# Fitting a minibinder to an ATP-dependent zinc protease

How do you grip a surface where oily and charged side chains sit side by side? Covering a nonpolar patch is usually favorable, but stripping water from a neighboring charge has a cost unless the binder supplies a partner. Our target, an ATP-dependent zinc protease from Gammaproteobacteria (possibly just one domain of it), poses this problem across its strands, loops and C-terminal tail.

Target sequence: MTDNKEKNVVGWREWLTLPSLGIDAIKAKIDTGARSSAIHAYSIETELIEGQEFAIFQVHPMQDDLSNSITCRAPIVDRRIVRDSGGHEEERLFISTTVEFMGKHWEAEFSLTNRENMAFRMLLGRTSLVGGGLIVDPARSFTQGEELAAKKPTASKESQL

Starting 76-residue minibinder: SMTYKEYFEKYLLPWARRRIRERARRRGRGPEADLDALERIYKAFEAAVGGARNDAEAEEIFYSALAKMMRLLRRR

Computed backbone of the complex, before any changes:
Amino acid sequence: MTDNKEKNVVGWREWLTLPSLGIDAIKAKIDTGARSSAIHAYSIETELIEGQEFAIFQVHPMQDDLSNSITCRAPIVDRRIVRDSGGHEEERLFISTTVEFMGKHWEAEFSLTNRENMAFRMLLGRTSLVGGGLIVDPARSFTQGEELAAKKPTASKESQL
Amino acid sequence: SMTYKEYFEKYLLPWARRRIRERARRRGRGPEADLDALERIYKAFEAAVGGARNDAEAEEIFYSALAKMMRLLRRR
Repeated sequence: MTDNKEKNVVGWREWLTLPSLGIDAIKAKIDTGARSSAIHAYSIETELIEGQEFAIFQVHPMQDDLSNSITCRAPIVDRRIVRDSGGHEEERLFISTTVEFMGKHWEAEFSLTNRENMAFRMLLGRTSLVGGGLIVDPARSFTQGEELAAKKPTASKESQL
Repeated sequence: SMTYKEYFEKYLLPWARRRIRERARRRGRGPEADLDALERIYKAFEAAVGGARNDAEAEEIFYSALAKMMRLLRRR
């Protein structure tokens, strides 16, 4: 029994916030046909902090503005070899980060992919939709308003003068 | 914009507590030892980040604490 009264309905594309990555707005395709989520990232490196592996990578939330590149850091939660249709094996890193949308927040897992997508930097798949309690209305888009500039967390409020 | 302290408190602690309690239920054991470990990580983080002189120092402190938390959550 569907209960649309208690679930947030989202469009097939939305602006989402990734607060830990310093991304106030990233355009995402909401894709029920994909199990897992992905972020287009480049310059992907790894580092070890206190025995936990982290990915260091760059994201361009604005497709046509290279000056708006955001350096991101997130814990690696999985590493899998994926075989493509040509038989070539490719290792994919999976990170965990907070997604915020419609006043809700949850931790979601994203693969980091080098493949460029000119329309969308982010794909939100089924596991993330379940984690956020979201239901897709394919007739809707961008239900939560306009993009704002991304900012990383700070040490204190006073450091922002 | 949010501080690292506010971020940890708002997003990470509630999530980590849920993960710990869910794990405890699956194991049939109480979650107290793991919740105590998480509290120690948070207390050390809170003290250290409160003394941070700039954003870079706060960031280093935050990621050190996050790393310890992720290791705690990965235990079976």

The binder's N-terminus lies along the target's tail, and its first helix crosses the target's Pro19, Thr98 and Glu107. Its third helix covers the target's Ile49, Phe54 and Pro75.

All structures and outcomes here are computed rather than measured, with each effect inferred by comparing predicted interfaces. A script picks the mutations, and each candidate is judged against the parent sequence, meaning the best design so far. Residues belong to the binder unless identified as the target's.

## 1. W15F and R74K

This pair produces a large predicted gain. In helix 1, Phe15 rests against the target's Glu107 as tryptophan did, and near the binder's C-terminus, Lys74 inherits arginine's hydrogen bond to target Gln52. Elsewhere, Tyr7 gains a hydrogen bond to target Ser20, while Ser1 and Glu59 lose polar links to the target's tail. These contacts do not readily explain so large an effect. Both mutations carry forward.

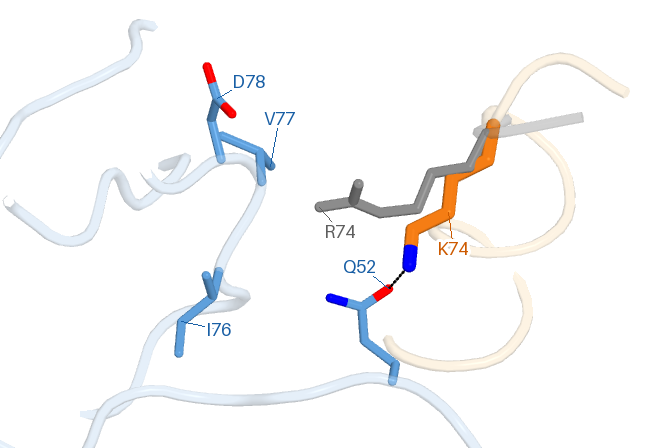
R74K, with the old side chain in gray, the new one in orange, and target residues Gln52, Ile76, Val77 and Asp78 in blue. The close-ups each come from a single predicted structure, whose polar contacts are dashed; the description keeps to bonds found in a majority of the models.

## 2. A58L and L66K

Predicted affinity falls sharply with these two helix 3 mutations, so neither is kept. In the parent sequence, Ala58 touches the target's Ala155, and Leu66 covers the target's Phe54 and Pro75. The candidate cannot be placed reliably. A charge over that nonpolar patch is a plausible cause, although the effect of Leu58 is not separated here.

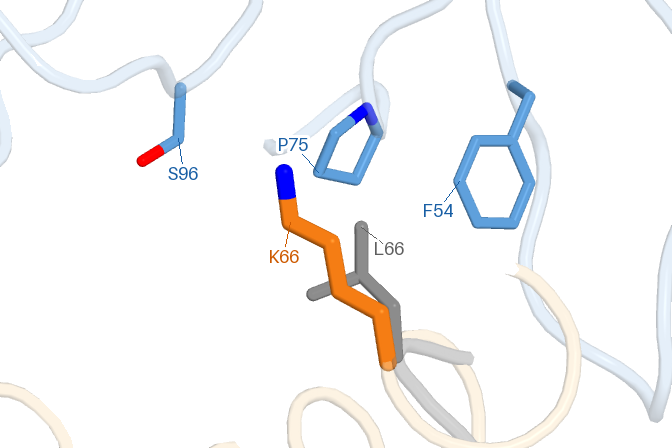
L66K overlaid on the parent's pose, near target Phe54, Pro75 and Ser96.

## 3. N54L

Changing loop residue Asn54 to leucine leaves predicted affinity about the same. Asparagine only grazes the target's Ala155, and leucine finds no consistent partner, so the added hydrophobic surface apparently has nothing to cover. The parent sequence stands.

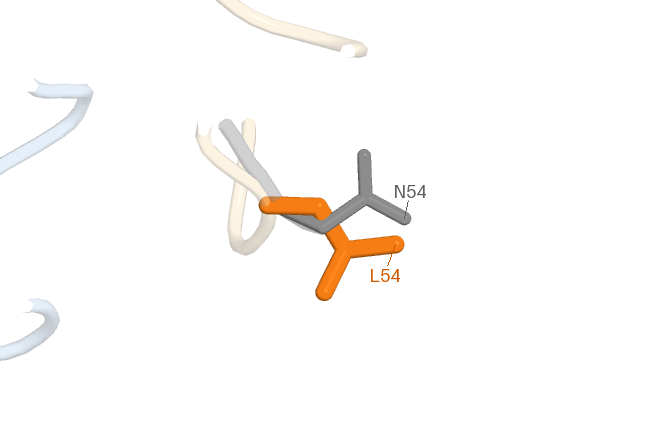
N54L, with no target residue close enough to draw.

## 4. E6Q and A67Y

This candidate badly underperforms in silico and is dropped. Glu6 in helix 1 had formed a salt bridge with the target's Lys157, while Ala67 in helix 3 nestled among target Ile49, Gln52 and Phe54. No dependable binding arrangement emerges. Tyrosine may be too large for alanine's niche, and removing the charge at position 6 could also contribute.

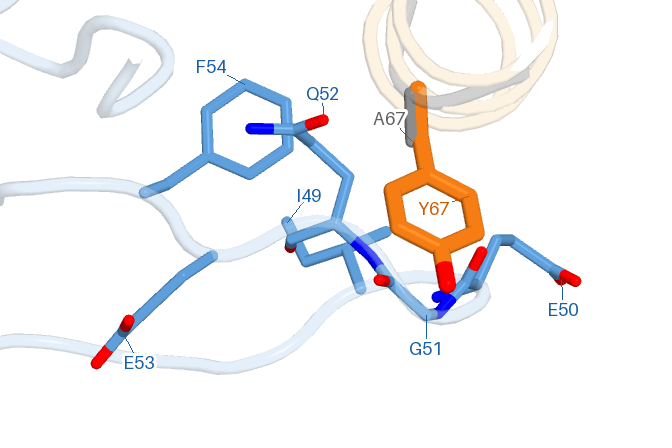
A67Y overlaid on the parent's pose, beside target residues Ile49 through Phe54.

## 5. L12A and Y63R

Together, these mutations are expected to reduce affinity greatly. Leu12 in helix 1 had only brushed the target's Glu107, whereas Tyr63 in helix 3 lay against target Phe54 and Arg73. The new complex is too uncertain to inspect, but replacing an aromatic ring with a positive charge beside another arginine seems the likelier problem. Both mutations are discarded.

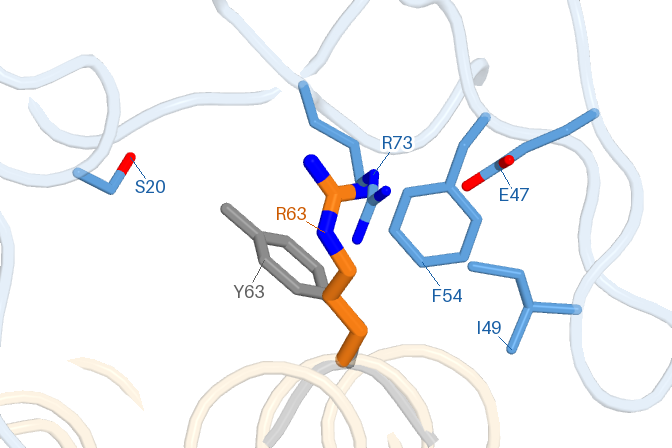
Y63R overlaid on the parent's pose, with target residues including Ile49, Phe54 and Arg73.

## 6. M2P and Y7T

The pair performs on a par with the parent sequence in silico and is not adopted. Pro2 preserves the N-terminal loop's backbone hydrogen bond to target Thr154. In helix 1, Thr7 gives up tyrosine's hydrogen bonds to target Ser20 and Thr98 and only skims the surface.

Elsewhere, Ser1 and Glu59 regain links to the target's tail, while Leu66 loses touch with target Pro75. Either the tyrosine contributes little or these changes offset one another.

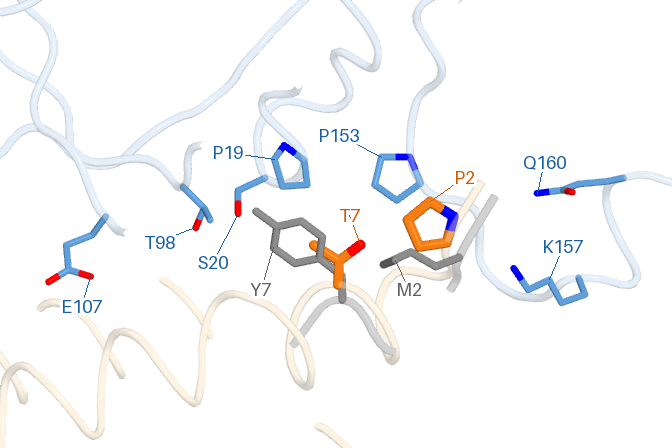
Y7T and M2P, with target residues including Pro19, Ser20, Thr98 and Pro153.

## 7. Y11L, A58Q, S64A and K74R

These four mutations bring a large predicted loss, and none is retained. Tyr11 in helix 1 had contacted the target's Pro19, Thr98 and His105 while hydrogen bonding to its Glu100. Ala58 met target Ala155, Ser64 grazed target Ile49 and Glu50, and Lys74 bonded to target Gln52. Leucine lacks both tyrosine's ring and its hydroxyl, making Y11L a reasonable suspect, but with four changes and no trustworthy structure the cause stays open.

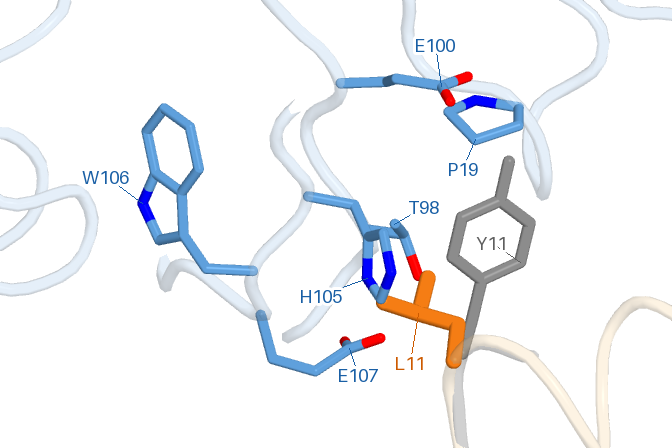
Y11L overlaid on the parent's pose, with target residues including Pro19, Thr98, Glu100 and His105.

## 8. M70R

On its own, M70R is predicted to diminish binding severely. Met70, late in helix 3, rests against the target's Gln52 and Pro75; with arginine there, the binder has no convincing placement. Both side chains are long and flexible, so the trouble probably lies in pushing a bulky, strongly hydrated charge into a spot suited to a nonpolar group. Methionine stays.

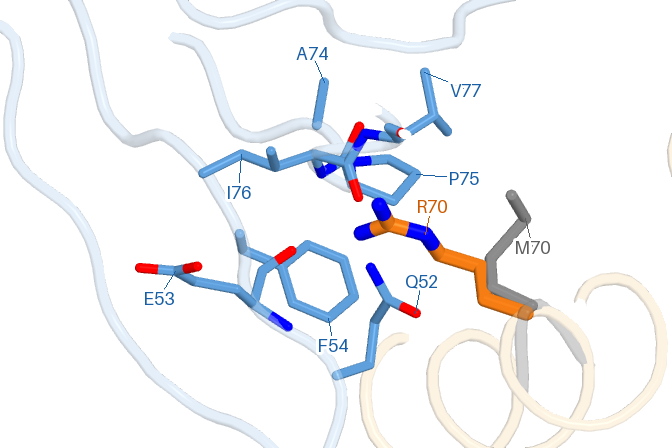
M70R overlaid on the parent's pose, with target residues including Gln52, Phe54 and Pro75.

## 9. S1Q, E6Q, K10Y and S64A

Predicted affinity falls steeply, leaving the parent sequence in place. In helix 1, Glu6 and Lys10 had formed salt bridges with target Lys157 and Glu100, respectively, and Lys10 also touched target His105. The backbone of Ser1 bonded to target Gln160, while Ser64 made only glancing contact. The candidate's position is unresolved. Losing complementary charges could explain the result, though no mutation is tested alone.

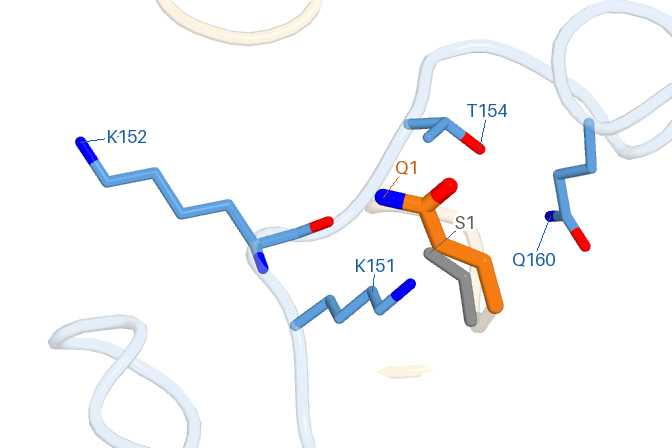
S1Q overlaid on the parent's pose, near target Lys151, Lys152, Thr154 and Gln160.

## 10. L12K, S64R, L66Y and R71M

This candidate outperforms the parent sequence in silico, and all four mutations carry forward. Where Leu12 hardly reached the target, Lys12 forms a salt bridge with target Glu107 and hydrogen bonds to target Ser20 and Thr98.

In helix 3, Arg64 leans on the target's Glu50 more fully than serine did, and Tyr66 takes over leucine's place on target Phe54 and Pro75. Met71 gives up arginine's hydrogen bond to the target's Glu50 backbone and lies against target Gly51 and Gln52. Tyr7 also trades its hydrogen bond with target Thr98 for one with the backbone of target Pro19. Lysine's new polar network is an attractive explanation, but the gain belongs to the set.

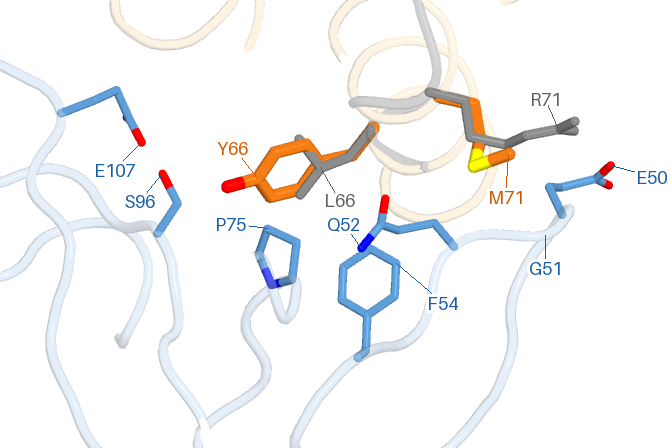
R71M and L66Y, with target residues including Gly51, Gln52, Phe54 and Pro75.

## 11. F15N, R64K, Y66R and K68N

The result is a large predicted loss, and the set is rejected. Phe15 had rested on target Glu107, Arg64 and Lys68 on target Glu50, and Tyr66 on target Phe54 and Pro75. No reliable complex shows what replaces these contacts. As in candidate 2, a positive charge at position 66 accompanies the loss, suggesting that this patch prefers an uncharged partner, though other mutations are present both times.

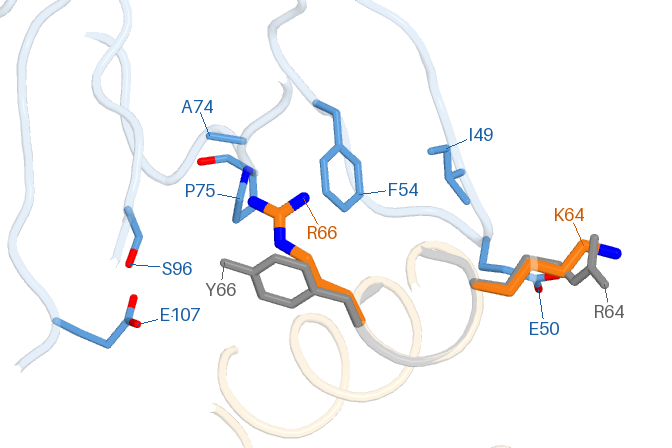
Y66R and R64K overlaid on the parent's pose, with target residues including Glu50, Phe54 and Pro75.

## 12. F15L and A67E

This combination is expected to reduce affinity drastically and is set aside. Leucine removes the ring that met target Glu107, and glutamate replaces an alanine enclosed by target Ile49, Glu50, Gln52 and Phe54. The binding geometry becomes uncertain. Glu67 would plausibly be crowded, poorly hydrated and repelled by the target's Glu50, although F15L may share the responsibility.

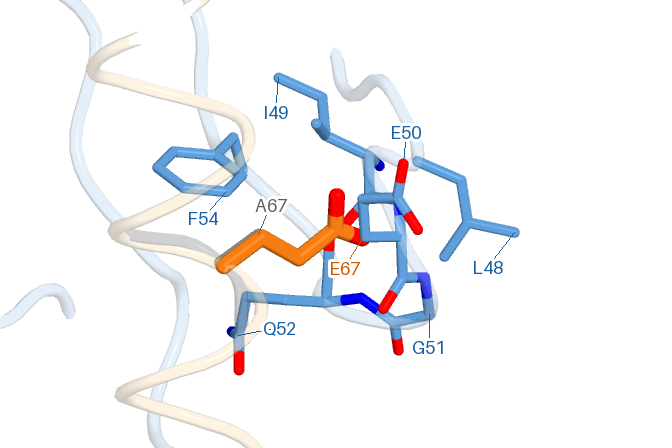
A67E overlaid on the parent's pose, with target residues including Ile49, Glu50, Gln52 and Phe54.

## 13. Y7I

Isoleucine at position 7 is predicted to boost binding, and it joins the parent sequence. Tyrosine had touched the target's Pro19, Ser20 and Pro153, hydrogen bonding to the first two. Ile7 keeps only the contact with target Pro153, while Tyr63 gains a hydrogen bond to the target's Arg73 backbone.

Interface hydrogen bonds replace bonds to water, so their net value can be small. That reading fits the neutral result with threonine in candidate 6, and the more hydrophobic isoleucine may simply suit the proline ring better.

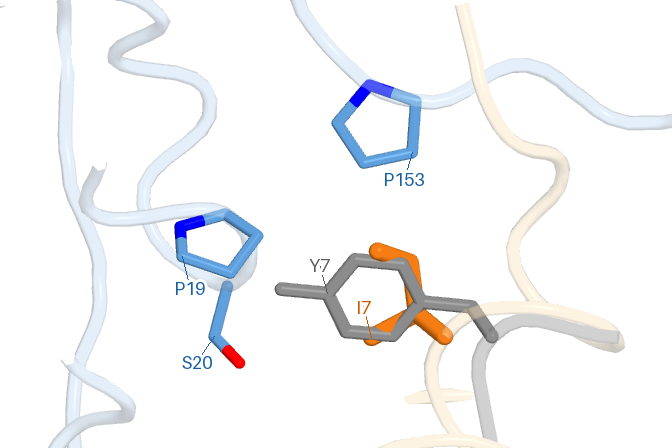
Y7I beside target Pro19, Ser20 and Pro153.

## 14. T3S

Predicted affinity is essentially unchanged by this N-terminal loop mutation. Thr3 lies along the target's Ala155, Ser156 and Lys157, whereas serine, one methyl group smaller, makes no lasting contact. Tyr63 also loses its hydrogen bond to target Arg73, suggesting that neither interaction is decisive. Threonine is retained.

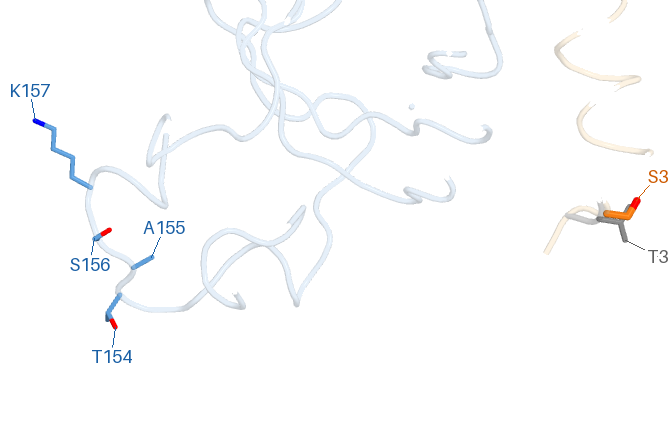
T3S alongside target residues Thr154 through Lys157.

## 15. F15K and M71R

With these mutations, the binder underperforms by a wide margin in silico. Lys15 still touches the target's Glu107, but forms no salt bridge. Arg71 recovers its hydrogen bond to the target's Glu50 backbone and stays against target Gly51, while losing methionine's contact with target Gln52. Such modest changes do not explain the size of the loss, though giving up the ring at position 15 may matter. Neither mutation is kept.

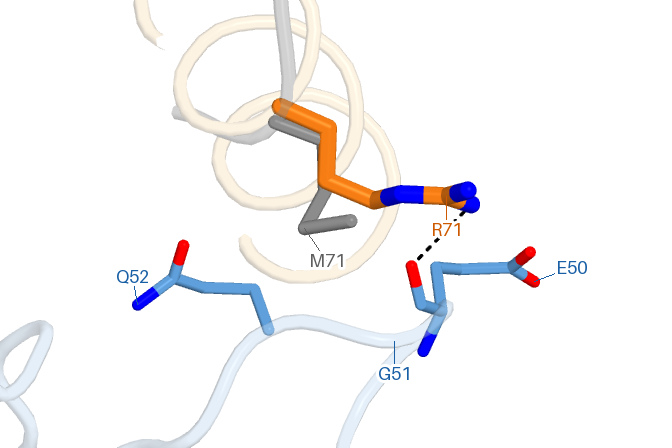
M71R beside target Glu50, Gly51 and Gln52.

## 16. A58L and Y63F

This candidate roughly matches the parent sequence in predicted affinity and does not replace it. The binder shifts, and Leu58 lacks alanine's steady contact with target Ala155. Phe63 still lies against target Phe54 and Arg73, without tyrosine's hydrogen bond, so the ring seems more important than the hydroxyl. Tolerance of A58L here also points toward L66K as the problem in candidate 2.

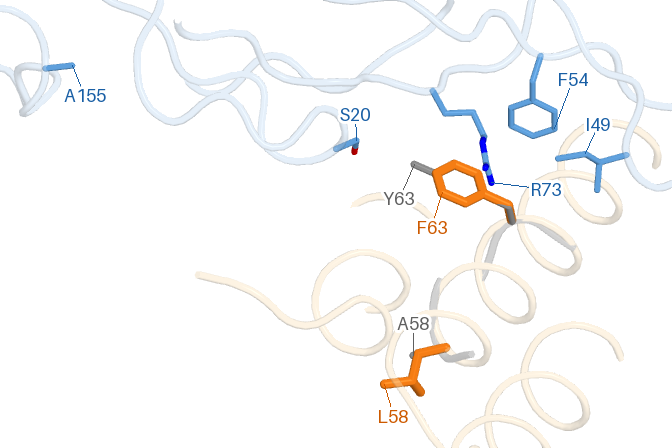
Y63F and A58L, with target residues including Phe54, Arg73 and Ala155.

## 17. A67E and M71I

A large predicted loss follows these helix 3 mutations, and both are dropped. Ala67 and Met71 had fitted against the target's stretch from Ile49 to Phe54. Now the binder sits in a different orientation, with neither replacement consistently touching the target. Every larger residue tried at position 67 has accompanied a steep loss, which suggests a tight space, though each came with another mutation.

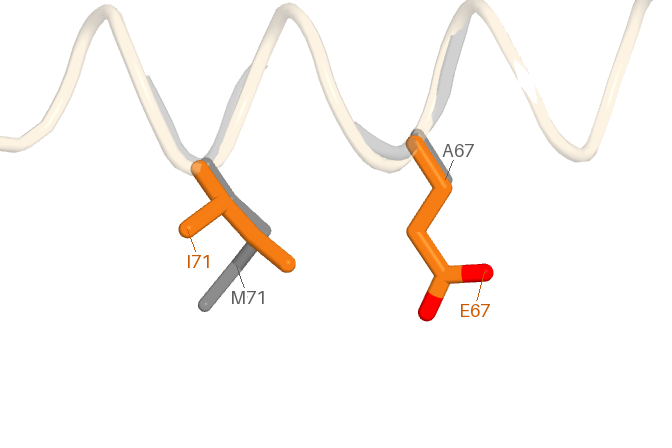
A67E and M71I, with the parent binder overlaid on the new pose and no target residue close enough to draw.

## 18. K12N

Predicted affinity falls when Lys12 becomes asparagine, so lysine stays. The shorter, neutral side chain only brushes target Ser20, losing the salt bridge to target Glu107 and the hydrogen bonds to target Ser20 and Thr98. This single change supports the idea that lysine's reach and charge contributed to candidate 10.

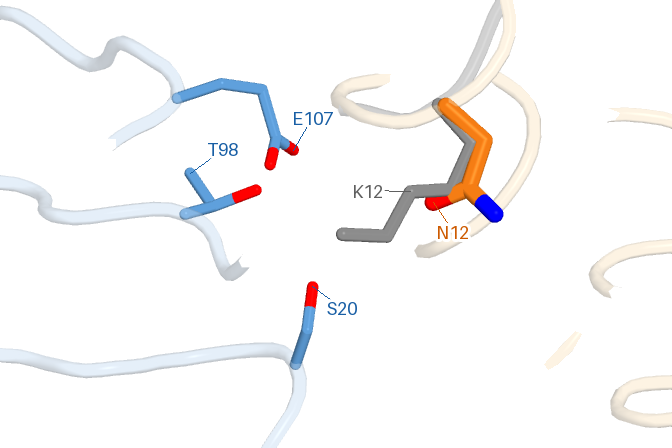
K12N near target Ser20, Thr98 and Glu107.

## The final design

The best design is candidate 13: SMTYKEIFEKYKLPFARRRIRERARRRGRGPEADLDALERIYKAFEAAVGGARNDAEAEEIFYRAYAKMMMLLKRR

It carries Y7I, L12K, W15F, S64R, L66Y, R71M and R74K. Its interface is confidently predicted, and it far outperforms the starting design in silico.

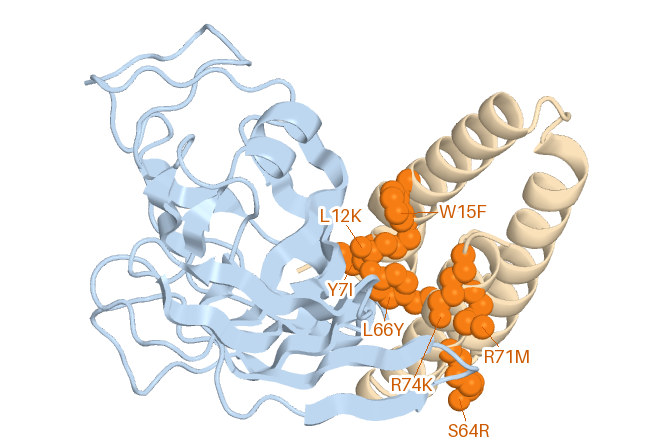
The final complex, with the target in pale blue, the binder in pale orange and side chains that differ from the start as orange spheres.

## What this target wants from a binder

Along helix 3, the predictions favor uncharged side chains over the target's Ile49, Phe54 and Pro75: an aromatic ring at 63, tyrosine or leucine at 66, a small alanine at 67 and methionine at 70. Met71 extends this face, while Arg64 and Lys68 flank it beside target Glu50.

Along helix 1, they favor hydrophobic Ile7 against target Pro153 and a long, positive Lys12 reaching target Glu107. Aromatic Tyr11 and Phe15 and charged Glu6 and Lys10 also look worth preserving, although that evidence comes from combined mutations. The N-terminal loop holds the target's tail largely through its backbone and tolerates the changes tried at positions 2 and 3.

Above all, the predictions argue against charge at 63, 66, 67 or 70, and against bulk at 67, with only M70R tested alone. They favor a close, uncharged fit over the nonpolar patch, with charges placed where an opposite charge is within reach.